# A minibinder against UPF0179 protein B6U76_04970

A lysine on a helix marks this site on UPF0179 protein B6U76_04970 from Thermoprotei. The starting minibinder, 82 residues long, meets its charged tip with a glutamate and surrounds it with aromatic rings.

Target sequence: MSSYIKEMMEMTENNIITLVPKAFARKGYKFVFEGKVSEECKECPLYNVCIKNLEVGRVYEIVNVRNKKHKCKVYGSEIVVVEVKEADIEALVKTSMAIEGAIISYSPVNCNEYSCPYFKLCKPLGVKPGDKYKIIRVLEKLKCSRGYSLTKVLLRRVRGF

Starting binder: QLKEANEEEAKEIRKLMKENKEEVSTMKVKVKGKEYEIAGIPEDAYTYYLINGKIYWAVNRGHPPFNKKRVTELVKKVLESQ

Predicted starting complex, target first:
């Protein structure tokens, strides 16, 4: 099986069904799932699909919008059935680790400079301790103001390690 | 948490809003008797806001990032910081 076909099959297997407000139900929209629920959500027959299908703190991307709609008492509006995947994550890694196809344990750079132009890449959303990631694309080299040689990569989480 | 974008980021976001008007949401809110017009555009897992002439950003959370209650709160925060 070619690496291209294997990659496509892996992406298809990661699709998750959930519900989002109609106003934001579009392909490519990304969000962090916070898992905040009201008592009304706990009694909702859609709870398992809307809330329990997602992992708190992960970034999801809408990859397909279905026609099925429901009314959400908490939002007071329509919610739409969508398919999501965990988003691939753009991040900076040490240049020596930037090897396409490698599986790494990602640790954010130990730097808390909010004014840094690379802050969002050094502290990417959706990363947790113990996670493993495949480097699916090597992008560009960057030099941190602290002298680190860093390379921007696209990471895909590897589950089941 | 709302953060002010740096000058380079703000310049790029203004260009993005101009080039991708169909993705820009706008809303008018009234705070302390004055009306403010707010523009917002999602980018990656963030949403950028044009508020009172400046660009700010916040993380997209799993609920709509652009509704009247939230935008009113954002404007209030911006006014408090000035």
């Amino acid at each position: 099986m070619s690496s291209y076909i294997k990659e496509m099959m892996e992406m298809t297997e990661n699709n998750i069904i959930t519900l989002v407000p109609k106003a934001f139900a579009r392909k490519g929209y990304k969000f962090v799932f916070e898992g905040k629920v009201s008592e009304e959500c706990k009694e909702c027959p859609l709870y398992n699909v809307c809330i329990k299908n997602l992992e708190v703190g992960r970034v999801y991307e809408i990859v397909n919008v279905r026609n099925k709609k429901h009314k959400c008492k908490v939002y007071g509006s329509e919610i739409v059935v969508v398919e999501v995947k965990e988003a691939d994550i753009e991040a900076l890694v040490k240049t020596s680790m930037a090897i396409e196809g490698a599986i790494i344990s990602y640790s954010p750079v130990n730097c808390n400079e909010y004014s840094c132009p690379y802050f969002k890449l050094c502290k990417p959303l959706g990363v947790k301790p113990g996670d493993k990631y495949k480097i699916i694309r090597v992008l560009e080299k960057l030099k941190c103001s602290r002298g680190y040689s860093l390379t921007k990569v696209l990471l895909r989480r590897v589950r089941g390690f | 948490q709302l953060k002010e974008a740096n000058e380079e980021e703000a310049k790029e976001i203004r260009k993005l809003m101009k080039e991708n008007k169909e993705e820009v949401s706008t809303m008018k809110v009234k705070v302390k008797g004055k009306e403010y017009e707010i523009a917002g555009i999602p980018e990656d897992a963030y949403t950028y806001y044009l508020i009172n002439g400046k660009i700010y950003w916040a993380v997209n959370r799993g609920h709509p990032p652009f509704n009247k209650k939230r935008v009113t709160e954002l404007v209030k925060k911006v006014l408090e910081s000035q």

That lysine is K120, and the site also includes the target strand from Y29 to V32. All structures and changes in binding here are computed, not measured. Each mutant is compared with the reference, the best design so far, and its swaps are dropped unless it becomes the new reference. Swapped residues always belong to the binder.

## The strand around target V32

R61Y replaces a loop arginine that lies against target E34 and forms a salt bridge with it. The mutant is predicted to bind better and becomes the reference. The tyrosine rests on both E34 and V32 of the target, so covering nonpolar surface apparently outweighs the lost charge pair.

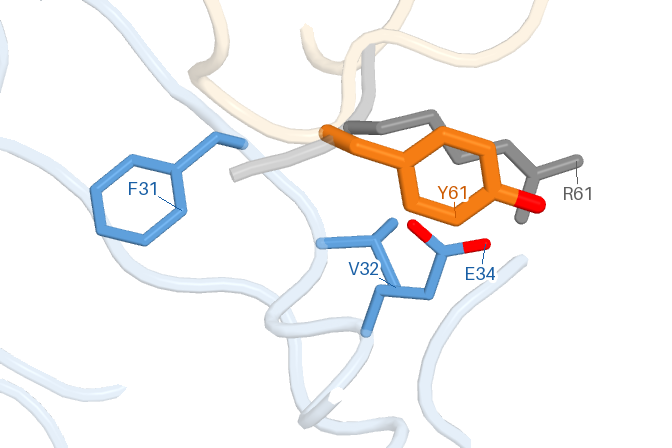
R61Y, with the old side chain in gray, the new one in orange and target F31, V32 and E34 in blue. Dashes in these pictures mark polar contacts in a single prediction; only those that persist from model to model count as bonds in the text.

V59W changes a valine on the binder's fourth strand that contacts target V32 and L125. Predicted affinity is far lower. Tryptophan finds no new partners, and is probably too large for a space that valine already fills.

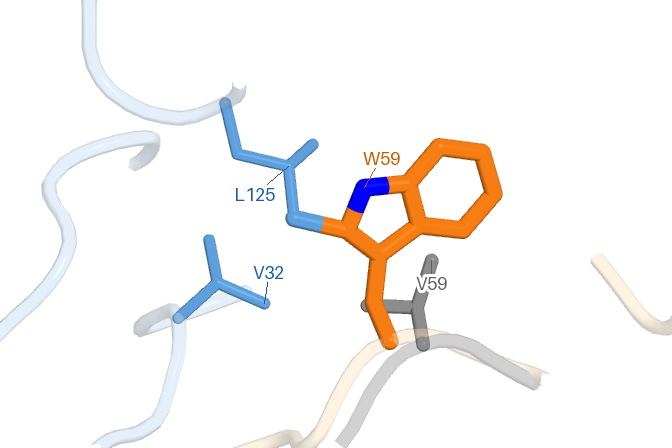
V59W beside target V32 and L125.

## Target K120 and the strand edge

In P42T+Y48F, the second-strand proline rests on target Y29, and the third-strand tyrosine hydrogen-bonds to target K120. The mutant ranks about the same, and the reference stands. Threonine keeps the Y29 contact, while phenylalanine only grazes K120. The hydroxyl at 48 seems dispensable, unless the swaps offset each other.

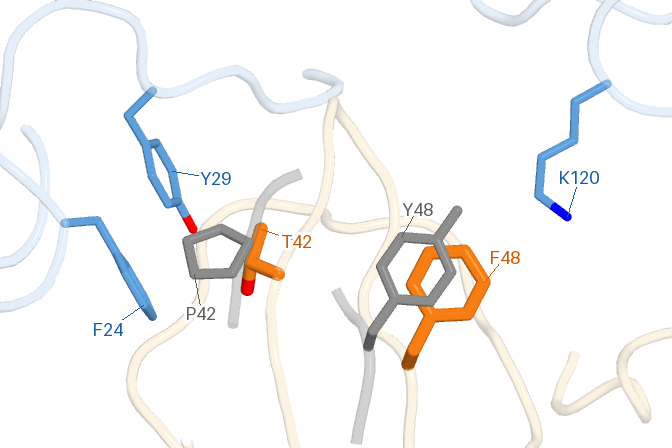
P42T+Y48F with target F24, Y29 and K120.

N60V+Y61N alters adjacent loop residues. N60 touches target F24, hydrogen-bonds to the backbone of K30 and pairs backbone to backbone with V32, while Y61 covers target V32 and E34. This mutant ranks far worse. The binder shifts: valine keeps the backbone pairing and meets target F24 and F31 but loses the K30 bond, and N61 hydrogen-bonds to E34 but leaves V32. Either loss could be responsible.

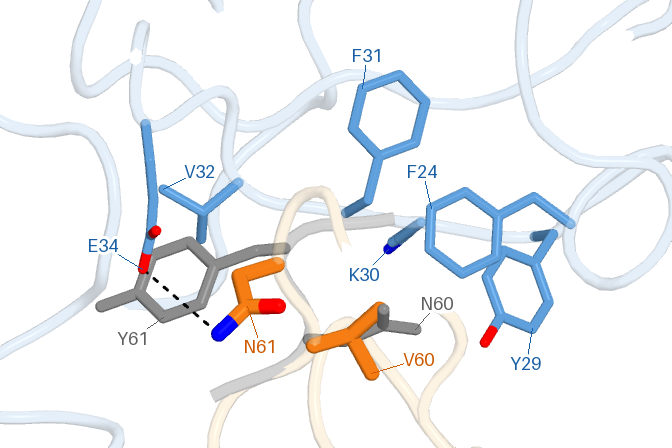
N60V+Y61N with target F24, Y29, K30, F31, V32 and E34.

Y46Q+N60G removes the same asparagine side chain, along with a third-strand ring lying against target K120 and L125. It underperforms badly in silico. No reliable bound arrangement emerges, perhaps because two parts of the interface lose support at once.

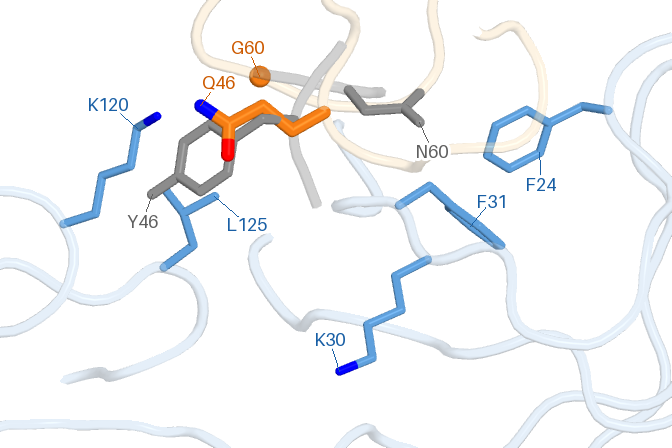
Y46Q+N60G laid onto the reference pose, with target F24, K30, F31, K120 and L125.

W57E+N60L pairs another swap of that asparagine with one at a fourth-strand tryptophan that leans on target K120. Binding is predicted to be much worse, again with no trustworthy placement. Leucine cannot make asparagine's side-chain hydrogen bond, and a charge may be a poor substitute for a ring against lysine's hydrocarbon stem.

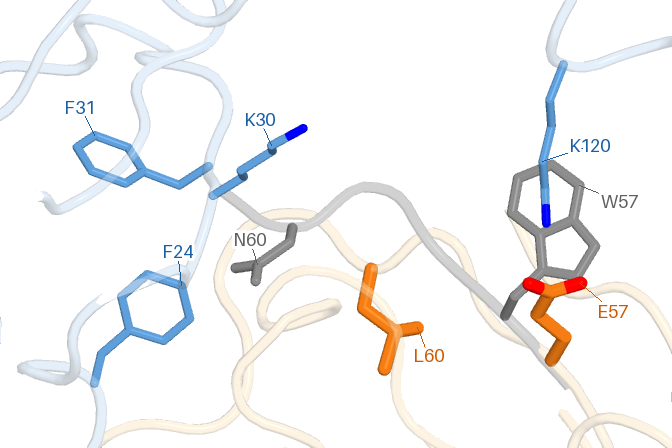
W57E+N60L laid onto the reference pose, with target F24, K30, F31 and K120.

## The binder loops facing target F24 and F31

G40V+P64G changes a second-strand glycine with no lasting target contact and a loop proline that touches target P21 and Y75. The mutant ranks higher and becomes the reference. Neither new residue holds on to the target, but binder F66 gains target A23 and F24, and binder A45 gains F31. Glycine may let the loop settle differently, or valine may steady its strand; the two effects cannot be separated.

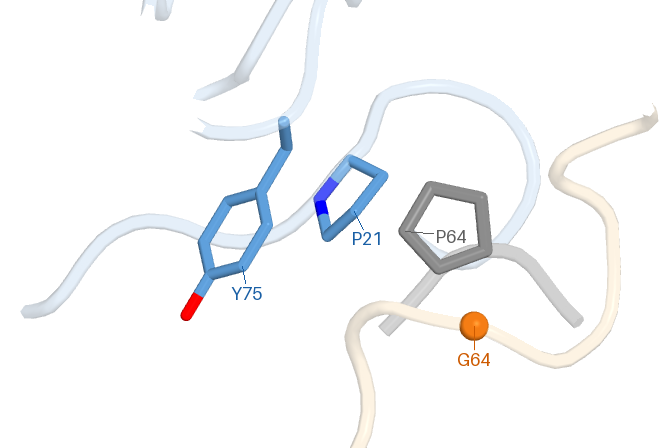
P64G with target P21 and Y75.

Y61W enlarges the ring that covers target V32 and E34. Predicted affinity is lower. Tryptophan keeps both partners, but binder F66 loses target Y29, hinting that the extra bulk disturbs the loop.

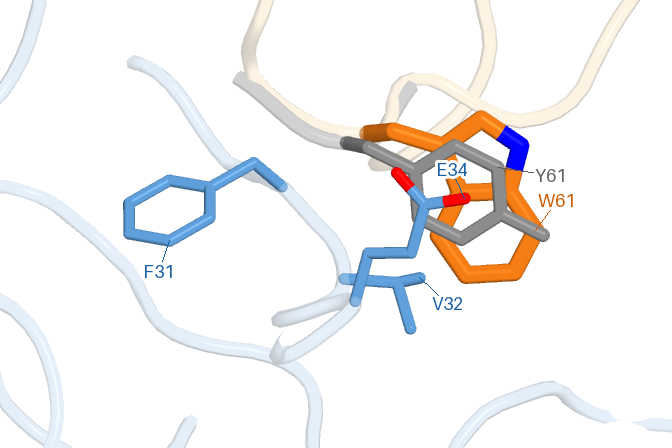
Y61W beside target F31, V32 and E34.

K3R+A45V involves two loop residues: the lysine touches target Y114, and the alanine sits against target K30, F31 and V59. The mutant ranks worse. Arginine adds a hydrogen bond to Y114 and valine keeps alanine's partners, yet the binder moves. Despite some new contacts along the target strand, binder N60 and P65 leave F24, and H63 leaves target Y75. Crowding at 45 is a plausible cause.

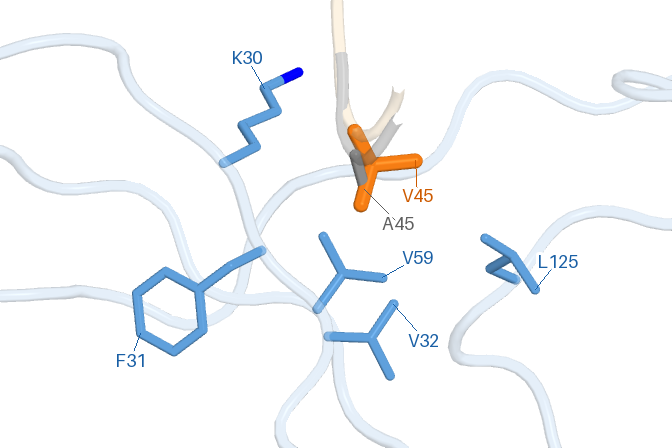
A45V with target K30, F31, V32, V59 and L125.

E9V+G62S replaces the first-helix glutamate salt-bridged to target K120 and a loop glycine that skims target P21, F24 and F31. It ranks far lower. The salt bridge is gone, and valine only brushes target P117. Serine meets target F31 and makes backbone bonds to V32 and E34, but the pose changes and binder A45 loses target F31 and V59. Both the missing charge and the displacement may matter.

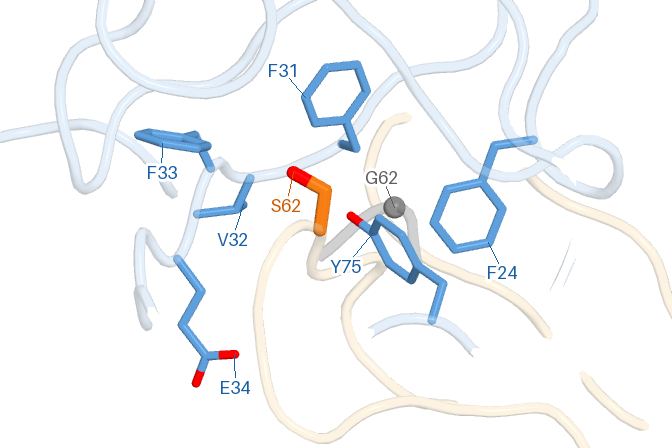
G62S with target F24, F31, V32, F33, E34 and Y75.

## The surface around target Y29 and E34

P42L+A58L changes the proline on target Y29 and a fourth-strand alanine with no consistent target contact. The mutant outperforms the reference in silico and takes its place. L42 spans target F24 and Y29, L58 still has no steady partner there, and binder E8 gains target P117. Leucine's fit against the aromatic pair is a likely reason, though L58 could help within the binder's fold.

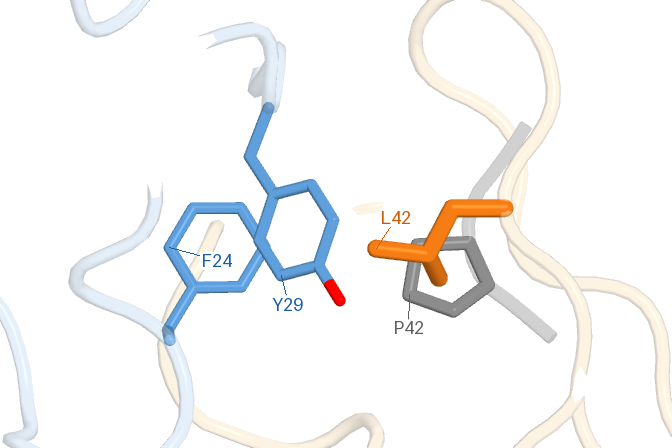
P42L beside target F24 and Y29.

Y61K+H63G takes two rings from the loop, one on target V32 and E34 and the other on target Y75. Predicted affinity is much lower. The binder cannot be placed with confidence, so the cost of uncovering that surface is only an inference.

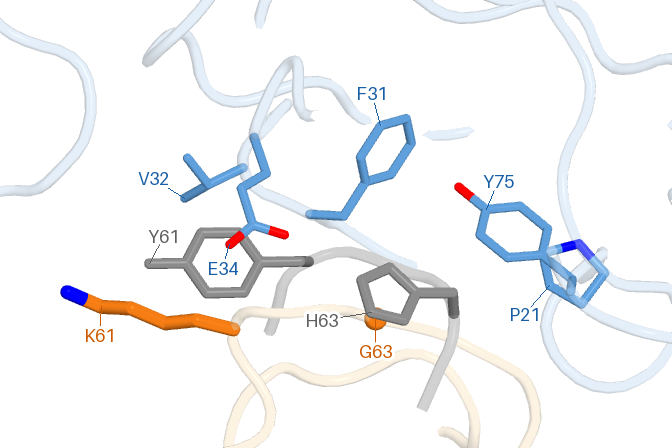
Y61K+H63G laid onto the reference pose, with target P21, F31, V32, E34 and Y75.

N6Q+L42Y alters a loop asparagine hydrogen-bonded to the backbone of target S115, plus the leucine on target F24 and Y29. The mutant is predicted to bind far worse. Glutamine touches S115 without the bond. Tyrosine keeps leucine's partners, but binder P65 and F66 trade target F24 and A23 for Y75 and V74, and binder E8 loses P117. The larger ring may displace the loop, or the lost bond may be costly.

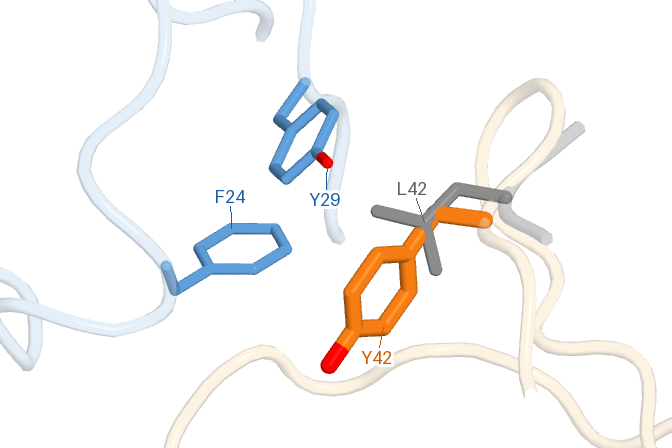
L42Y beside target F24 and Y29.

A45Y+Y61K swaps the alanine on target K30 and F31 and the tyrosine on target V32 and E34. It underperforms by a wide margin in silico. Y45 reaches target K30, V32, V59 and L125, bonding to the L125 backbone, and K61 forms a salt bridge with E34. Meanwhile, binder L42 loses F24, Y46 loses L125, and E23 loses its salt bridge to target R26. The new contacts seem to come at the expense of better ones.

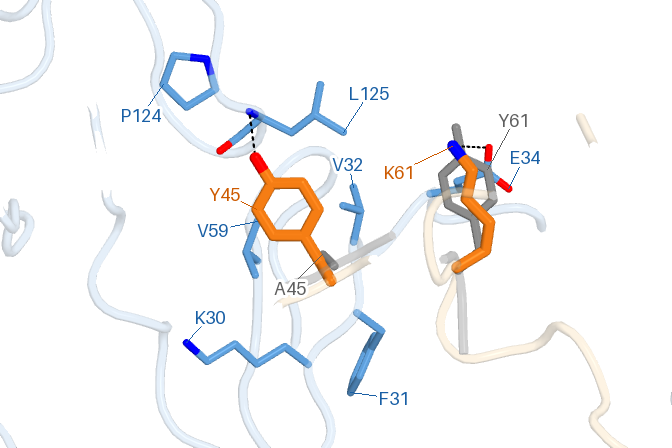
A45Y+Y61K with target K30, F31, V32, E34, V59, P124 and L125.

## The binder sheet facing target L125 and K120

V59I+G62S changes the valine against target V32 and L125 and the glycine that lightly touches target P21, F24 and F31. The mutant ranks much worse. Isoleucine keeps the same partners, and S62 meets target F31 while its backbone bonds to V32 and Y75. However, binder E23, A45 and Y48 lose their links to R26, F31 and K120, respectively. Either position may lack room for added bulk.

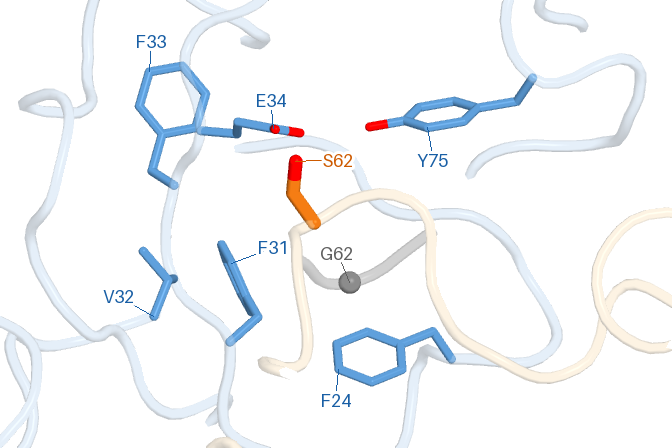
G62S with target F24, F31, V32, F33, E34 and Y75.

Y48E replaces the tyrosine that hydrogen-bonds to target K120. Predicted affinity is far lower, and no dependable pose is found. Since phenylalanine is tolerated alongside P42T, the ring probably matters more than the hydroxyl, perhaps by supporting the binder's sheet.

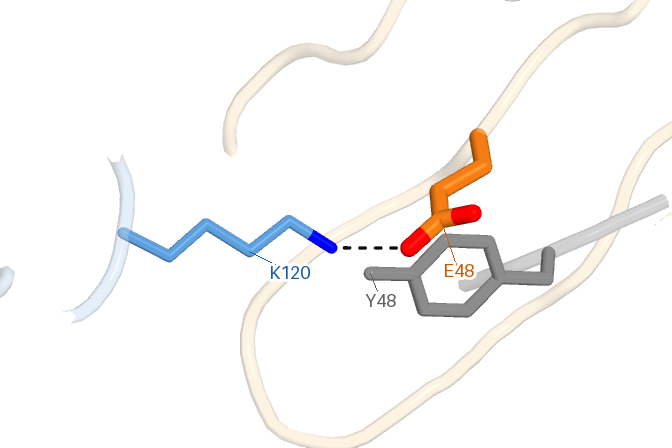
Y48E laid onto the reference pose, with target K120.

## The whole interface

The best design carries G40V+P42L+A58L+R61Y+P64G. It is predicted to bind far better than the start, with a confidently modelled interface.

Final binder: QLKEANEEEAKEIRKLMKENKEEVSTMKVKVKGKEYEIAVILEDAYTYYLINGKIYWLVNYGHGPFNKKRVTELVKKVLESQ

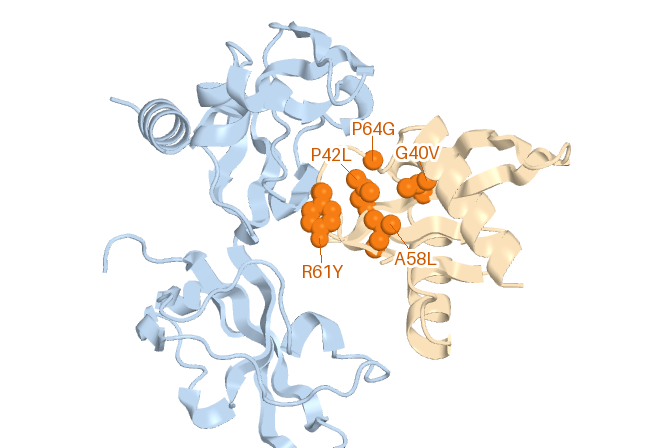
The final complex, with the target in pale blue, the binder in pale orange and side chains that differ from the start as orange spheres.

Around target K120, the predictions favor aromatic rings at binder positions 46, 48 and 57, with E9 supplying the opposite charge. Along the target strand, they favor a compact valine at 59, asparagine at 60 to bond with the backbone, and tyrosine at 61 to cover V32 and E34. Target F24 and Y29 suit nonpolar partners such as binder L42 and F66. The best-ranked design also keeps alanine at 45 and glycine at 62 and 64, although these preferences, like several others, rest on paired swaps.

The predictions argue against tryptophan at 59 or 61, glutamate in place of the rings near K120 and, less certainly, added bulk at 45 or 62. They favor side chains that extend nonpolar coverage while leaving the rest of the interface seated.